The target is a bacterial CdiA-CT RNase A domain-containing protein from Actinomycetes.

Target sequence (residues unprefixed below): MLAGKTPVLVHNSNCNLAQHEAAGGHAIARLVGKTDAELAARNIRYSSTFTDLAAAERATGGNLAANQGQVSQWLSGNGRRLVINGPMSAADGRVYERATQSILSPSGVTTVLQRNPSMPNGYHIVTSYPSP

Starting antibody Fv (heavy chain H:, light chain L:, each numbered sequentially): VH: DVQLQESGPSLVKPSQTLSLTCSVTGDSISNGIWSWIRKFPGNRLEYMGYVYDSDAEYYNPSLKSRISITRDTSKNQYYLDLNSVTTEDTATYYCANHHGEYWGQGTLVTVSA VL: DIVLTQSPATLSVTPGNSVSLSCRASQSVSKNLHWYQQKSHESPRLLIKYASILESGIPSRFSGSGSGTDFTLSINSVETEDFGMYFCQQDYQEPYTFGGGTKLEIK

The predicted pose of the binder on its target:
């Protein structure tokens, strides 16, 4: 009898950010698990973070799935980068607003793709971030 | 507060290049995604394209190779160039951030001989 | 291209009454449907993002609903400052497109 077994959080098969980071992305290093002080230090209008890696992969994977048609169309062309947008759970991230020095809930996620023939799907994720 | 302001000519002759500047204050354009949108007579809006990094990442196919969107982070400005204009390019041109939170006031550009 | 068809083209309403504006997409845009207001001689103003999320600073009498192809903007108890043009916009698939607009005018 397996006492105390907790369901294992499984990475979304659409988004393995560690693999994309290895290919040249910076979403994990820049946009996962950041503190309010780290967000404020960026000194830009909005700076944001996913709460943890699972949240980042969930939001980014959802964005890729919701924009599957646009991604497929882009891959059949010759453009270098694609920006896609989609909704995300407000619980998966935070947005720091410089003007008010306050935290907003994200209303969406913005993901930037770059064409990369060496990746299984033909692209890597350059960045992904909660948007206000 | 973030503000955007379009500048450039209000009258352009057919076959010339329409060149507009968007000046951004209150935020750096270095980390944003910045767009051009135009509104034709008759209230039809067209999304023209956007720039994320050094050069545009997207142009509307209806504009094909006539359009260029570029930026200059040292001036905190980004630009629209539309080549070979015709009278059908007469519109009010807006700069805006990608998410539509901030818009310039718009500038009417008339293309006529 | 994803065509957004807005109806009606013009909607006349007496202040205090409620209205609903329709936006229908030619193919699914998931939740990637946004609503803008544009008054005469003004720039577009974002009202609703991702079908149903109210933009900061927008009065709560505005609301949005829908997913996929059929979307609705609702205005409860229309006020005189609400008259103008309303546009839906999709950013699900490039080229990003706008609807043709609904003119909200005083009856």
């Amino acid at each position: 009898m397996l006492a105390g077994k907790t369901p294992v959080l499984v990475h979304n098969s659409n988004c393995n950010l560690a693999q994309h980071e290895a290919a040249g992305g910076h979403a994990i290093a820049r946009l996962v698990g950041k503190t309010d002080a780290e967000l404020a230090a960026r000194n830009i209008r909005y700076s944001s973070t996913f709460t943890d890696l699972a949240a980042a992969e969930r939001a980014t994977g959802g964005n890729l799935a919701a924009n599957q048609g646009q991604v497929s169309q882009w891959l059949s062309g010759n453009g270098r980068r694609l920006v896609i947008n989609g909704p995300m759970s407000a619980a998966d991230g935070r947005v720091y607003e410089r003007a008010t020095q306050s935290i907003l809930s994200p209303s969406g996620v913005t993901t930037v793709l770059q064409r990369n023939p060496s990746m299984p799907n033909g692209y890597h994720i350059v960045t992904s971030y909660p948007s206000p | 507060d973030v503000q955007l302001q379009e500048s450039g000519p209000s009258l352009v002759k057919p076959s010339q290049t329409l060149s507009l500047t968007c000046s951004v204050t209150g935020d750096s354009i270095s980390n944003g995604i910045w767009s051009w949108i135009r509104k034709f007579p008759g209230n039809r809006l067209e999304y023209m394209g956007y720039v994320y990094d050094s050069d545009a990442e997207y142009y509307n196919p209806s504009l094909k190779s006539r359009i260029s969107i570029t930026r200059d982070t040292s001036k905190n400005q980004y630009y629209l160039d539309l080549n070979s204009v015709t009278t059908e390019d007469t519109a009010t041109y807006y700069c805006a951030n990608h998410h539509g939170e901030y818009w310039g006031q718009g500038t009417l550009v008339t293309v006529s001989a | 291209d994803i065509v957004l068809t807005q109806s009606p083209a013009t909607l006349s309403v007496t202040p205090g009454n409620s209205v609903s504006l329709s936006c229908r997409a030619s193919q699914s845009v998931s939740k990637n449907l946004h609503w803008y207001q544009q008054k005469s001689h003004e720039s577009p103003r974002l009202l609703i993002k991702y079908a149903s999320i109210l933009e900061s600073g927008i009065p709560s009498r505005f609301s949005g609903s829908g997913s996929g192809t059929d979307f609705t903007l609702s205005i409860n108890s229309v006020e005189t400052e609400d008259f103008g043009m309303y546009f839906c916009q999709q950013d699900y698939q490039e080229p990003y497109t706008f609807g043709g607009g609904t003119k909200l005018e005083i009856k």

Every structure and binding effect described here is predicted by computation, and none is measured.

Q: In the starting design, our first reference, H:Tyr52 packs against the target's Val112 and L:Ile53 against Ser107. What does H:Y52D + L:I53L do?

A: The modelled interface deteriorates sharply. The variant cannot be placed reliably, so its contacts are unknown. Putting a charge where a ring met hydrophobic valine is a plausible cause.

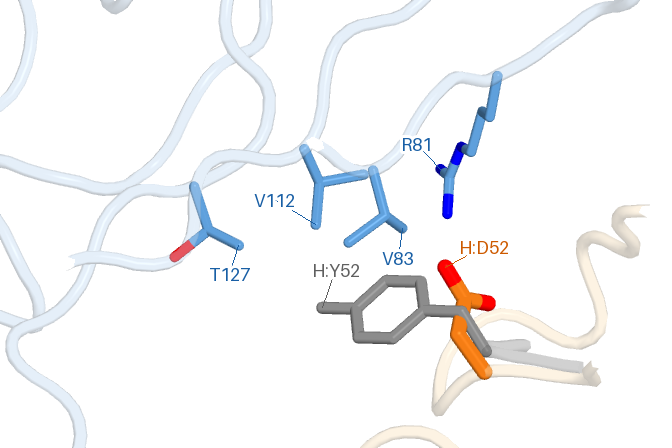
H:Y52D near Arg81, Val83 and Val112, overlaid on the reference pose, with the old side chain gray, the new one orange and target residues blue. The close-ups each come from a single predicted structure, whose polar contacts are dashed; a bond that most other predictions lack is treated as absent in the text.

Q: H:Asp27 rests on Arg45 and hydrogen-bonds to its backbone, while L:Asn32 bonds to the Asn85 backbone. How does H:D27W + L:N32S fare?

A: It is predicted to be deleterious, again with an uncertain pose. Tryptophan removes an acid beside an arginine, and serine may be too short to reach Asn85.

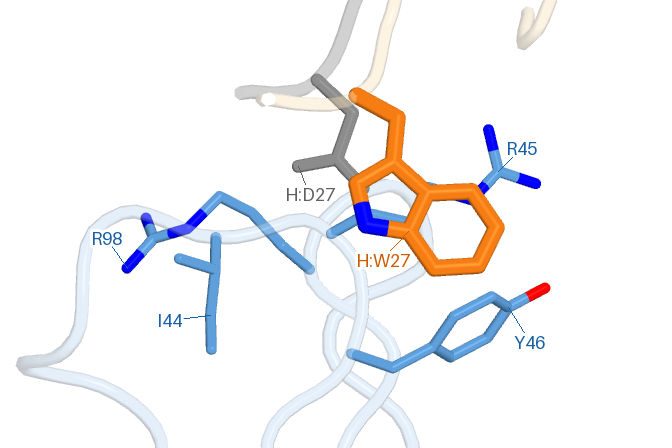
H:D27W beside Ile44, Arg45, Tyr46 and Arg98.

Q: L:Asp91 grazes Asn67, Gln70 and Asn85. L:Tyr92 hydrogen-bonds to the Ala66 backbone and, through its own backbone, to Gln70. What follows from L:D91S + L:Y92R?

A: The pair is computed to be unfavorable. L:Ser91 only brushes Asn85. L:Arg92 keeps the old bonds and adds one to Asn67, and L:Tyr96 gains one to Asn85, so the contacts do not explain the decline.

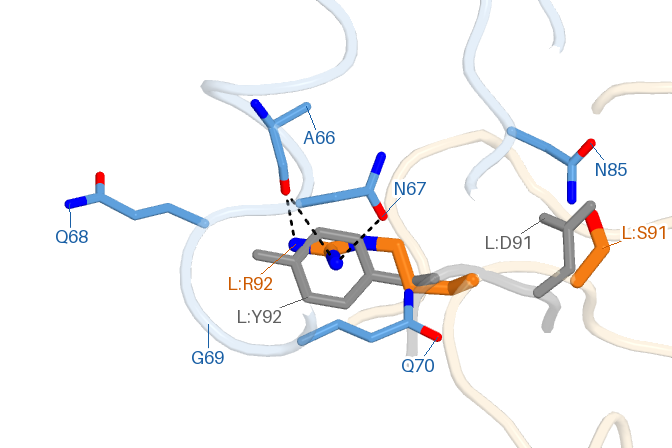
L:Y92R and L:D91S with Ala66, Asn67, Gln70 and Asn85.

Q: H:Glu101, in CDR-H3, skims Tyr46 and Pro132, and L:Asp91, in CDR-L3, is just as loosely engaged. What about H:E101D + L:D91N?

A: The modelled interface improves greatly, and this becomes the reference. H:Asp101 still only skims Tyr46, but L:Asn91 packs against Asn85 and bonds to it through its own backbone. L:Tyr96 switches its bond from Val83 to Asn85, while H:His99 loses its bond to Thr110. A neutral amide may suit this uncharged polar patch better than an acid, though neither swap is tested alone.

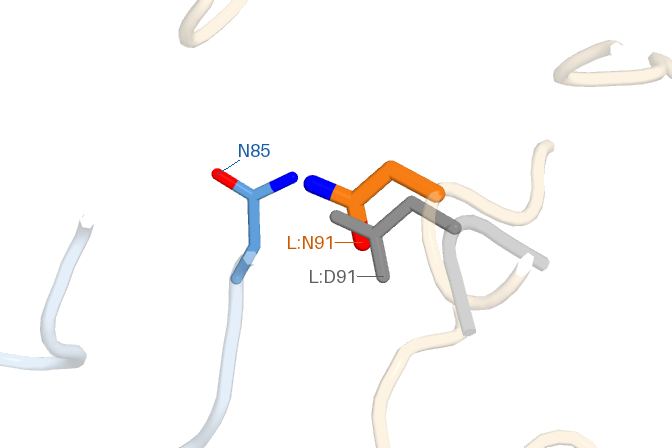
L:D91N beside Asn85.

Q: H:Asp101 lightly touches Tyr46, and the backbone of L:Glu94 bonds to Gln70. Does H:D101E + L:E94Q help?

A: The effect is predicted to be deleterious. H:Glu101 remains peripheral, L:Gln94 loses the Gln70 bond, and heavy-chain packing on Ile44, Arg45 and Arg81 thins. Such scattered losses suggest a small shift in pose.

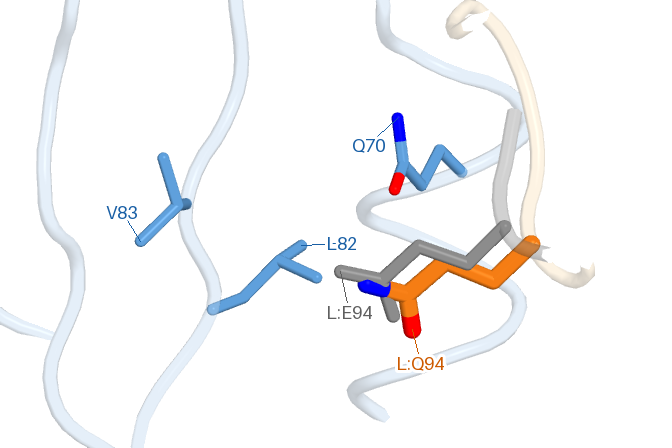
L:E94Q with Gln70, Leu82 and Val83.

Q: H:Tyr50 covers Val83 and bonds to its backbone, while H:Asp101 sits at the edge of Tyr46. What is the result of H:Y50M + H:D101E?

A: This variant is computed to be unfavorable. H:Met50 keeps the packing but has no hydroxyl for the bond, and H:Glu101 now packs on Tyr46. Both returns to glutamate accompany a decline, hinting that the shorter aspartate fits better.

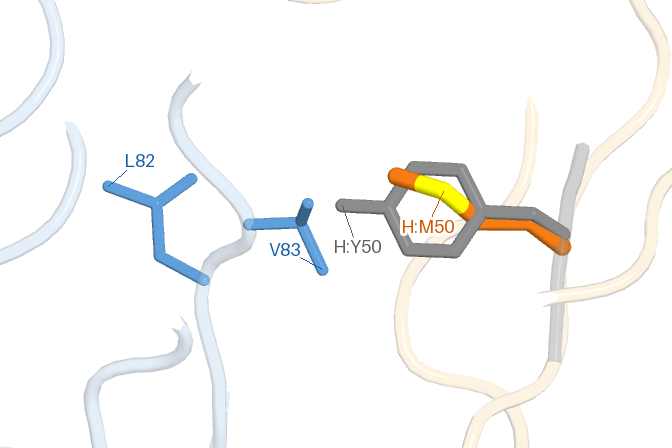
H:Y50M beside Leu82 and Val83.

Q: H:Asn31 lies against Ile44, and L:Asn91 packs and bonds with Asn85. How does the interface respond to H:N31M + L:N91S?

A: In the model it deteriorates severely. H:Met31 preserves the Ile44 contact, but L:Ser91 leaves Asn85, and the bonds from L:Tyr96 to Asn85 and L:Tyr92 to Ala66 disappear. Serine may be too small to support this network.

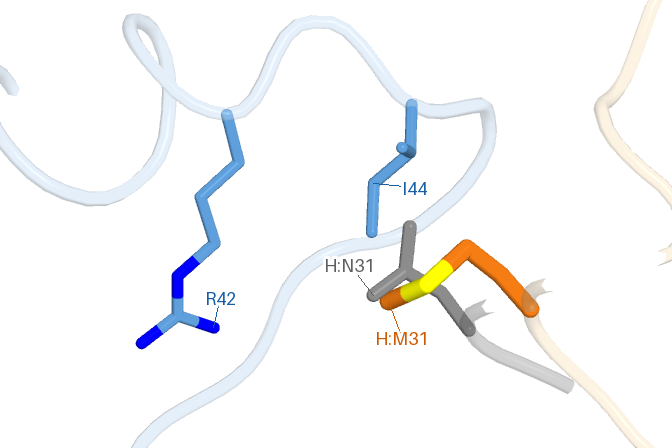
H:N31M near Arg42 and Ile44.

Q: H:Ile33 contacts Val83, and H:Tyr52 now lies across Arg81 and Val112. What comes of H:I33L + H:Y52P?

A: It is predicted to be strongly deleterious. H:Leu33 still meets Val83, but H:Pro52 makes no lasting contact. H:Asp53 loses its salt bridge to Arg81, although H:Ser54 gains a hydrogen bond there. Proline probably lacks the reach and may distort CDR-H2.

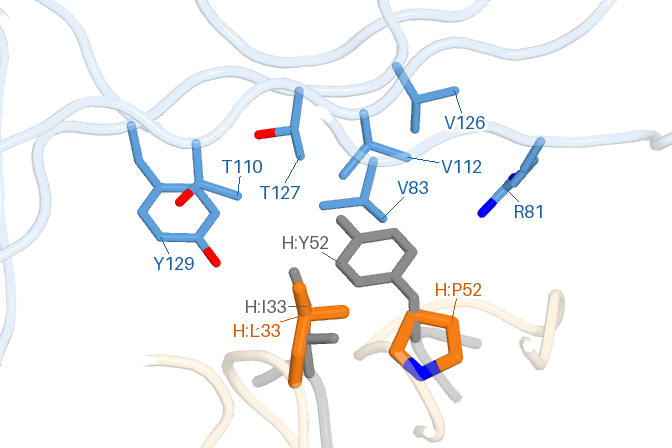
H:I33L and H:Y52P facing Arg81, Val83 and Val112.

Q: L:Ile53 rests on Ser107, while L:Gln93 just brushes Gln70 and Gln73. Is L:I53T + L:Q93Y an improvement?

A: The modelled interface deteriorates. L:Tyr93 packs on Gly69, but L:Thr53 and L:Lys49 no longer pack on Ser107, and L:Asn32 bonds to Asn67 instead of Asn85. Those losses may outweigh the ring's new contact.

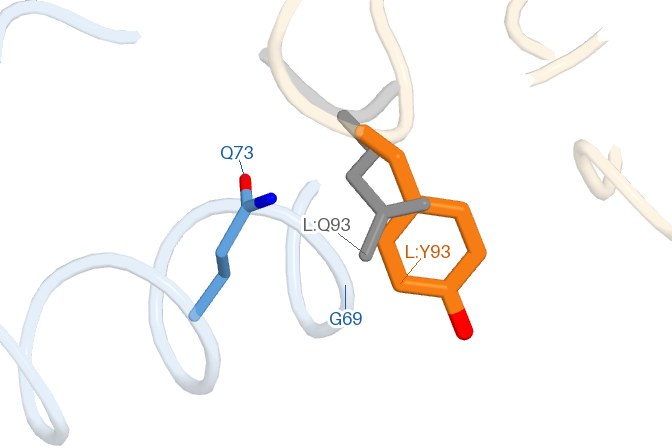
L:Q93Y near Gly69 and Gln73, with the old binder overlaid on the new pose.

Q: H:Tyr102 packs and hydrogen-bonds with Arg45, and L:Gln93 has only glancing contact with Gln70 and Gln73. What does H:Y102M + L:Q93W bring?

A: The pair is predicted to be beneficial and is carried into the reference. L:Trp93 spreads over Gly69, Gln70 and Gln73; glycine's lack of a side chain likely leaves room for a broad ring. H:Met102 keeps the Arg45 packing without the bond, while H:Asp101 gains a salt bridge to that arginine. Either swap could be responsible.

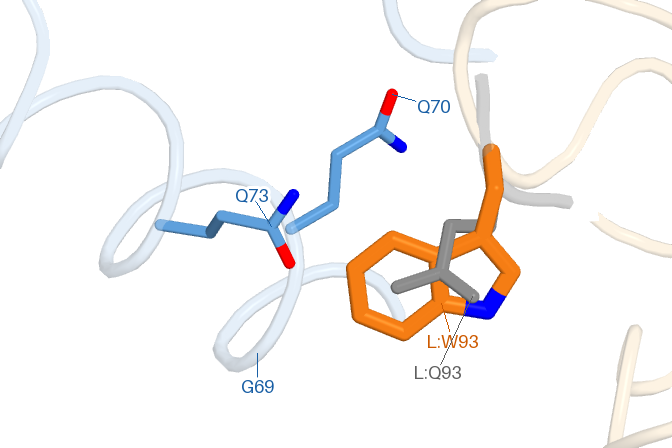
L:Q93W with Gly69, Gln70 and Gln73.

Q: L:Ile53 contacts Ser107. L:Tyr92 packs on Ala66 and Asn67 and bonds to Ala66 and Gln70. What happens with L:I53F + L:Y92N?

A: This is computed to be favorable, and the reference takes both swaps. L:Phe53 stays on Ser107, while L:Asn92 retains only its backbone bond to Gln70. Phenylalanine may cover the serine better, but the contacts offer no clear explanation.

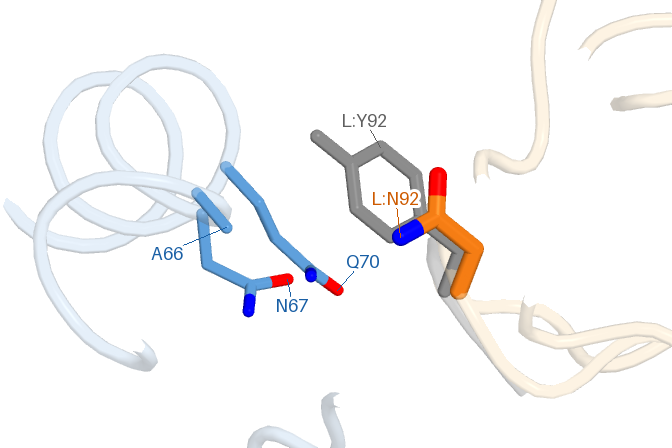
L:Y92N with Ala66, Asn67 and Gln70.

Q: H:Ser54 has no persistent target contact, and L:Trp93 lies on Gly69 and Gln70. How does H:S54D + L:W93Q compare?

A: The modelled interface deteriorates greatly. H:Asp54 finds no partner, and L:Gln93 merely grazes Gln70 and Gln73. Heavy-chain packing on Tyr46 and the H:Asp1 salt bridge to Arg45 also go. Losing the indole is the likelier cause, though the added charge may contribute.

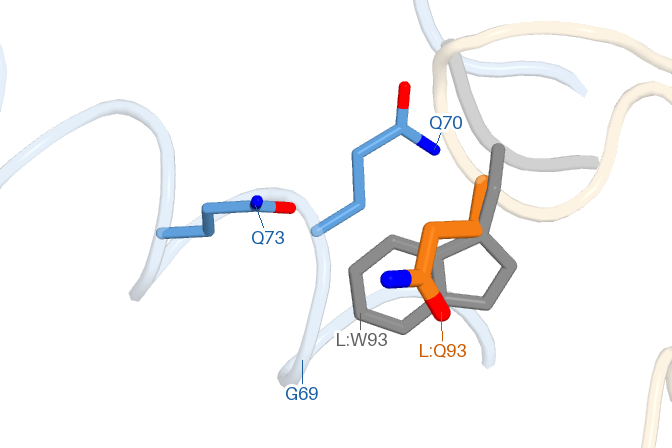
L:W93Q with Gly69, Gln70 and Gln73.

Q: H:Asn31 now only skims Arg30, while L:Asn91 remains packed and bonded to Asn85. What is the effect of H:N31D + L:N91T?

A: It is computed to be unfavorable. H:Asp31 gains a salt bridge to Arg42, but L:Thr91 trades Asn85 for a backbone bond to Gln70, and H:His99 slips off Tyr46 and Pro132. As with serine, a short hydroxyl side chain seems a poor substitute for the amide.

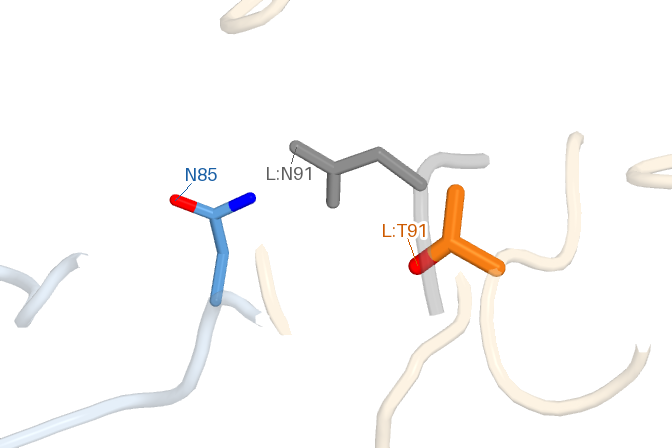
L:N91T beside Asn85.

Q: The backbone of H:Gly26 bonds to Arg98, and H:Asp55 forms a salt bridge with Arg80. Where does H:G26H + H:D55L land?

A: It is predicted to be neutral, and the reference stays. H:His26 keeps the backbone bond, which needs no particular side chain. H:Leu55 gives up the Arg80 bridge, and H:Asp27 loses its bridge to Arg98. These pairs may be solvent-exposed and contribute little.

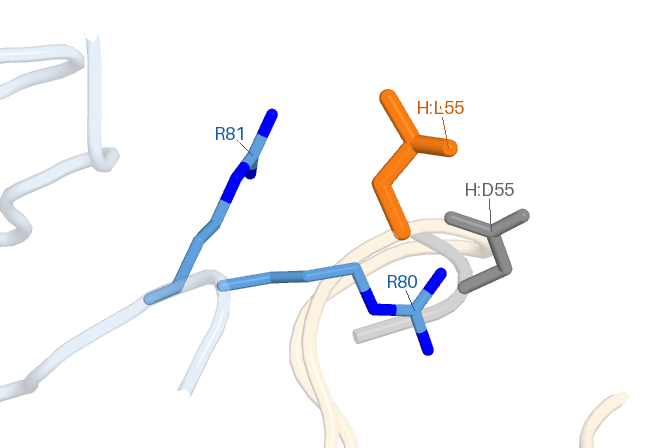
H:D55L near Arg80 and Arg81.

Q: H:Tyr52 packs on Arg81 and Val112, and L:Tyr50 on Gly86, Ser107 and Gly108. What does H:Y52K + L:Y50F change?

A: The modelled interface is about as good as before, so neither swap is kept. H:Lys52 leaves Arg81 but holds Val112, presumably with a long aliphatic stem that aspartate and proline lack. L:Phe50 extends its packing to Asn85 and Pro87, suggesting that the ring matters more than the hydroxyl. Lost CDR-H3 contacts with Tyr46 and Pro132 may offset the gains.

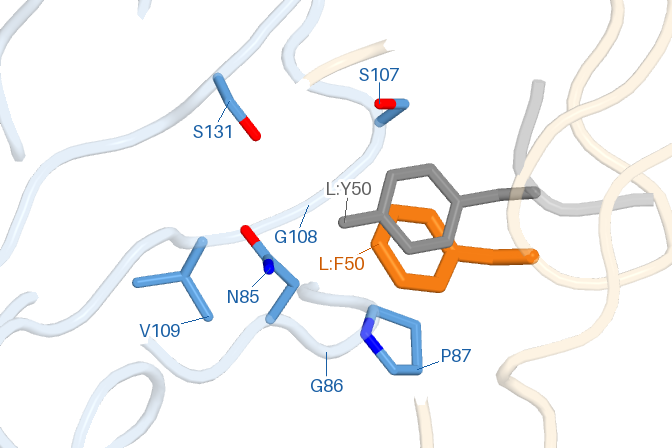
L:Y50F among Asn85, Gly86, Pro87, Ser107 and Gly108.

Q: H:Tyr50 packs against Val83, and H:Ala56 against Arg81. How does H:Y50W + H:A56L turn out?

A: The pair is predicted to be deleterious. H:Trp50 keeps Val83, and both larger side chains press on Arg81, which loses its salt bridge with H:Asp53. Crowding of the arginine is a likely reason.

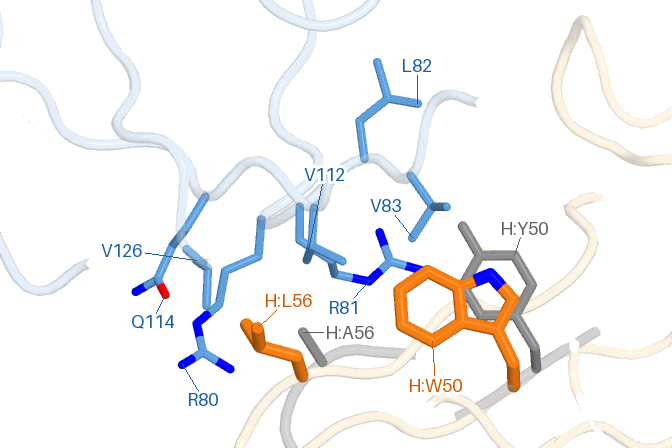
H:A56L and H:Y50W around Arg81 and Val83.

The best design carries H:E101D + H:Y102M + L:I53F + L:D91N + L:Y92N + L:Q93W. Its interface is confidently modelled and is computed to be far more favorable than the starting one.

Final sequence: VH: DVQLQESGPSLVKPSQTLSLTCSVTGDSISNGIWSWIRKFPGNRLEYMGYVYDSDAEYYNPSLKSRISITRDTSKNQYYLDLNSVTTEDTATYYCANHHGDMWGQGTLVTVSA VL: DIVLTQSPATLSVTPGNSVSLSCRASQSVSKNLHWYQQKSHESPRLLIKYASFLESGIPSRFSGSGSGTDFTLSINSVETEDFGMYFCQQNNWEPYTFGGGTKLEIK

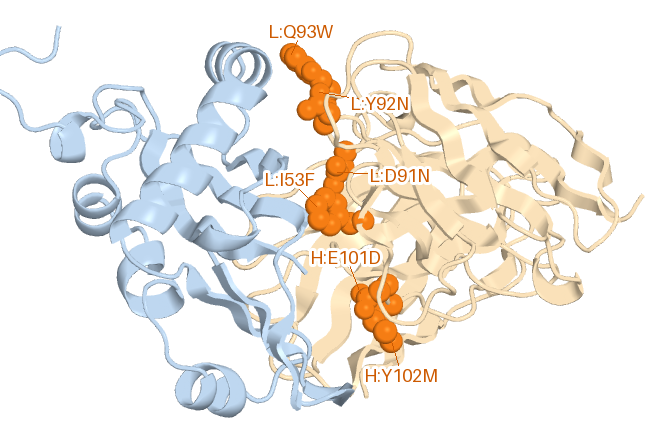
The final complex, with the target pale blue, the binder pale orange and side chains that differ from the start as orange spheres.

Since swaps came in pairs, preferences at single positions are inferences. On the light chain, the predictions favor L:Asn91 at the target's Asn85, supported by L:Asn32, L:Tyr96 and the heavy chain's H:His98. They also favor a broad ring, L:Trp93, over Gly69 and Gln70, and aromatics at L:50 and L:53 around Ser107. L:92 needs no ring.

On the heavy chain, they favor acids at H:27 and H:101 near Arg45, with H:Met102 packing alongside, and H:Asp53 paired with Arg81. Val83 is covered by H:Ile33 and H:Tyr50, and Val112 by a long or aromatic side chain at H:52. The Arg80 salt bridge appears dispensable.

The predictions argue against aspartate or proline at H:52, aspartate, serine or threonine at L:91, a return to glutamine at L:93, and extra bulk around Arg81.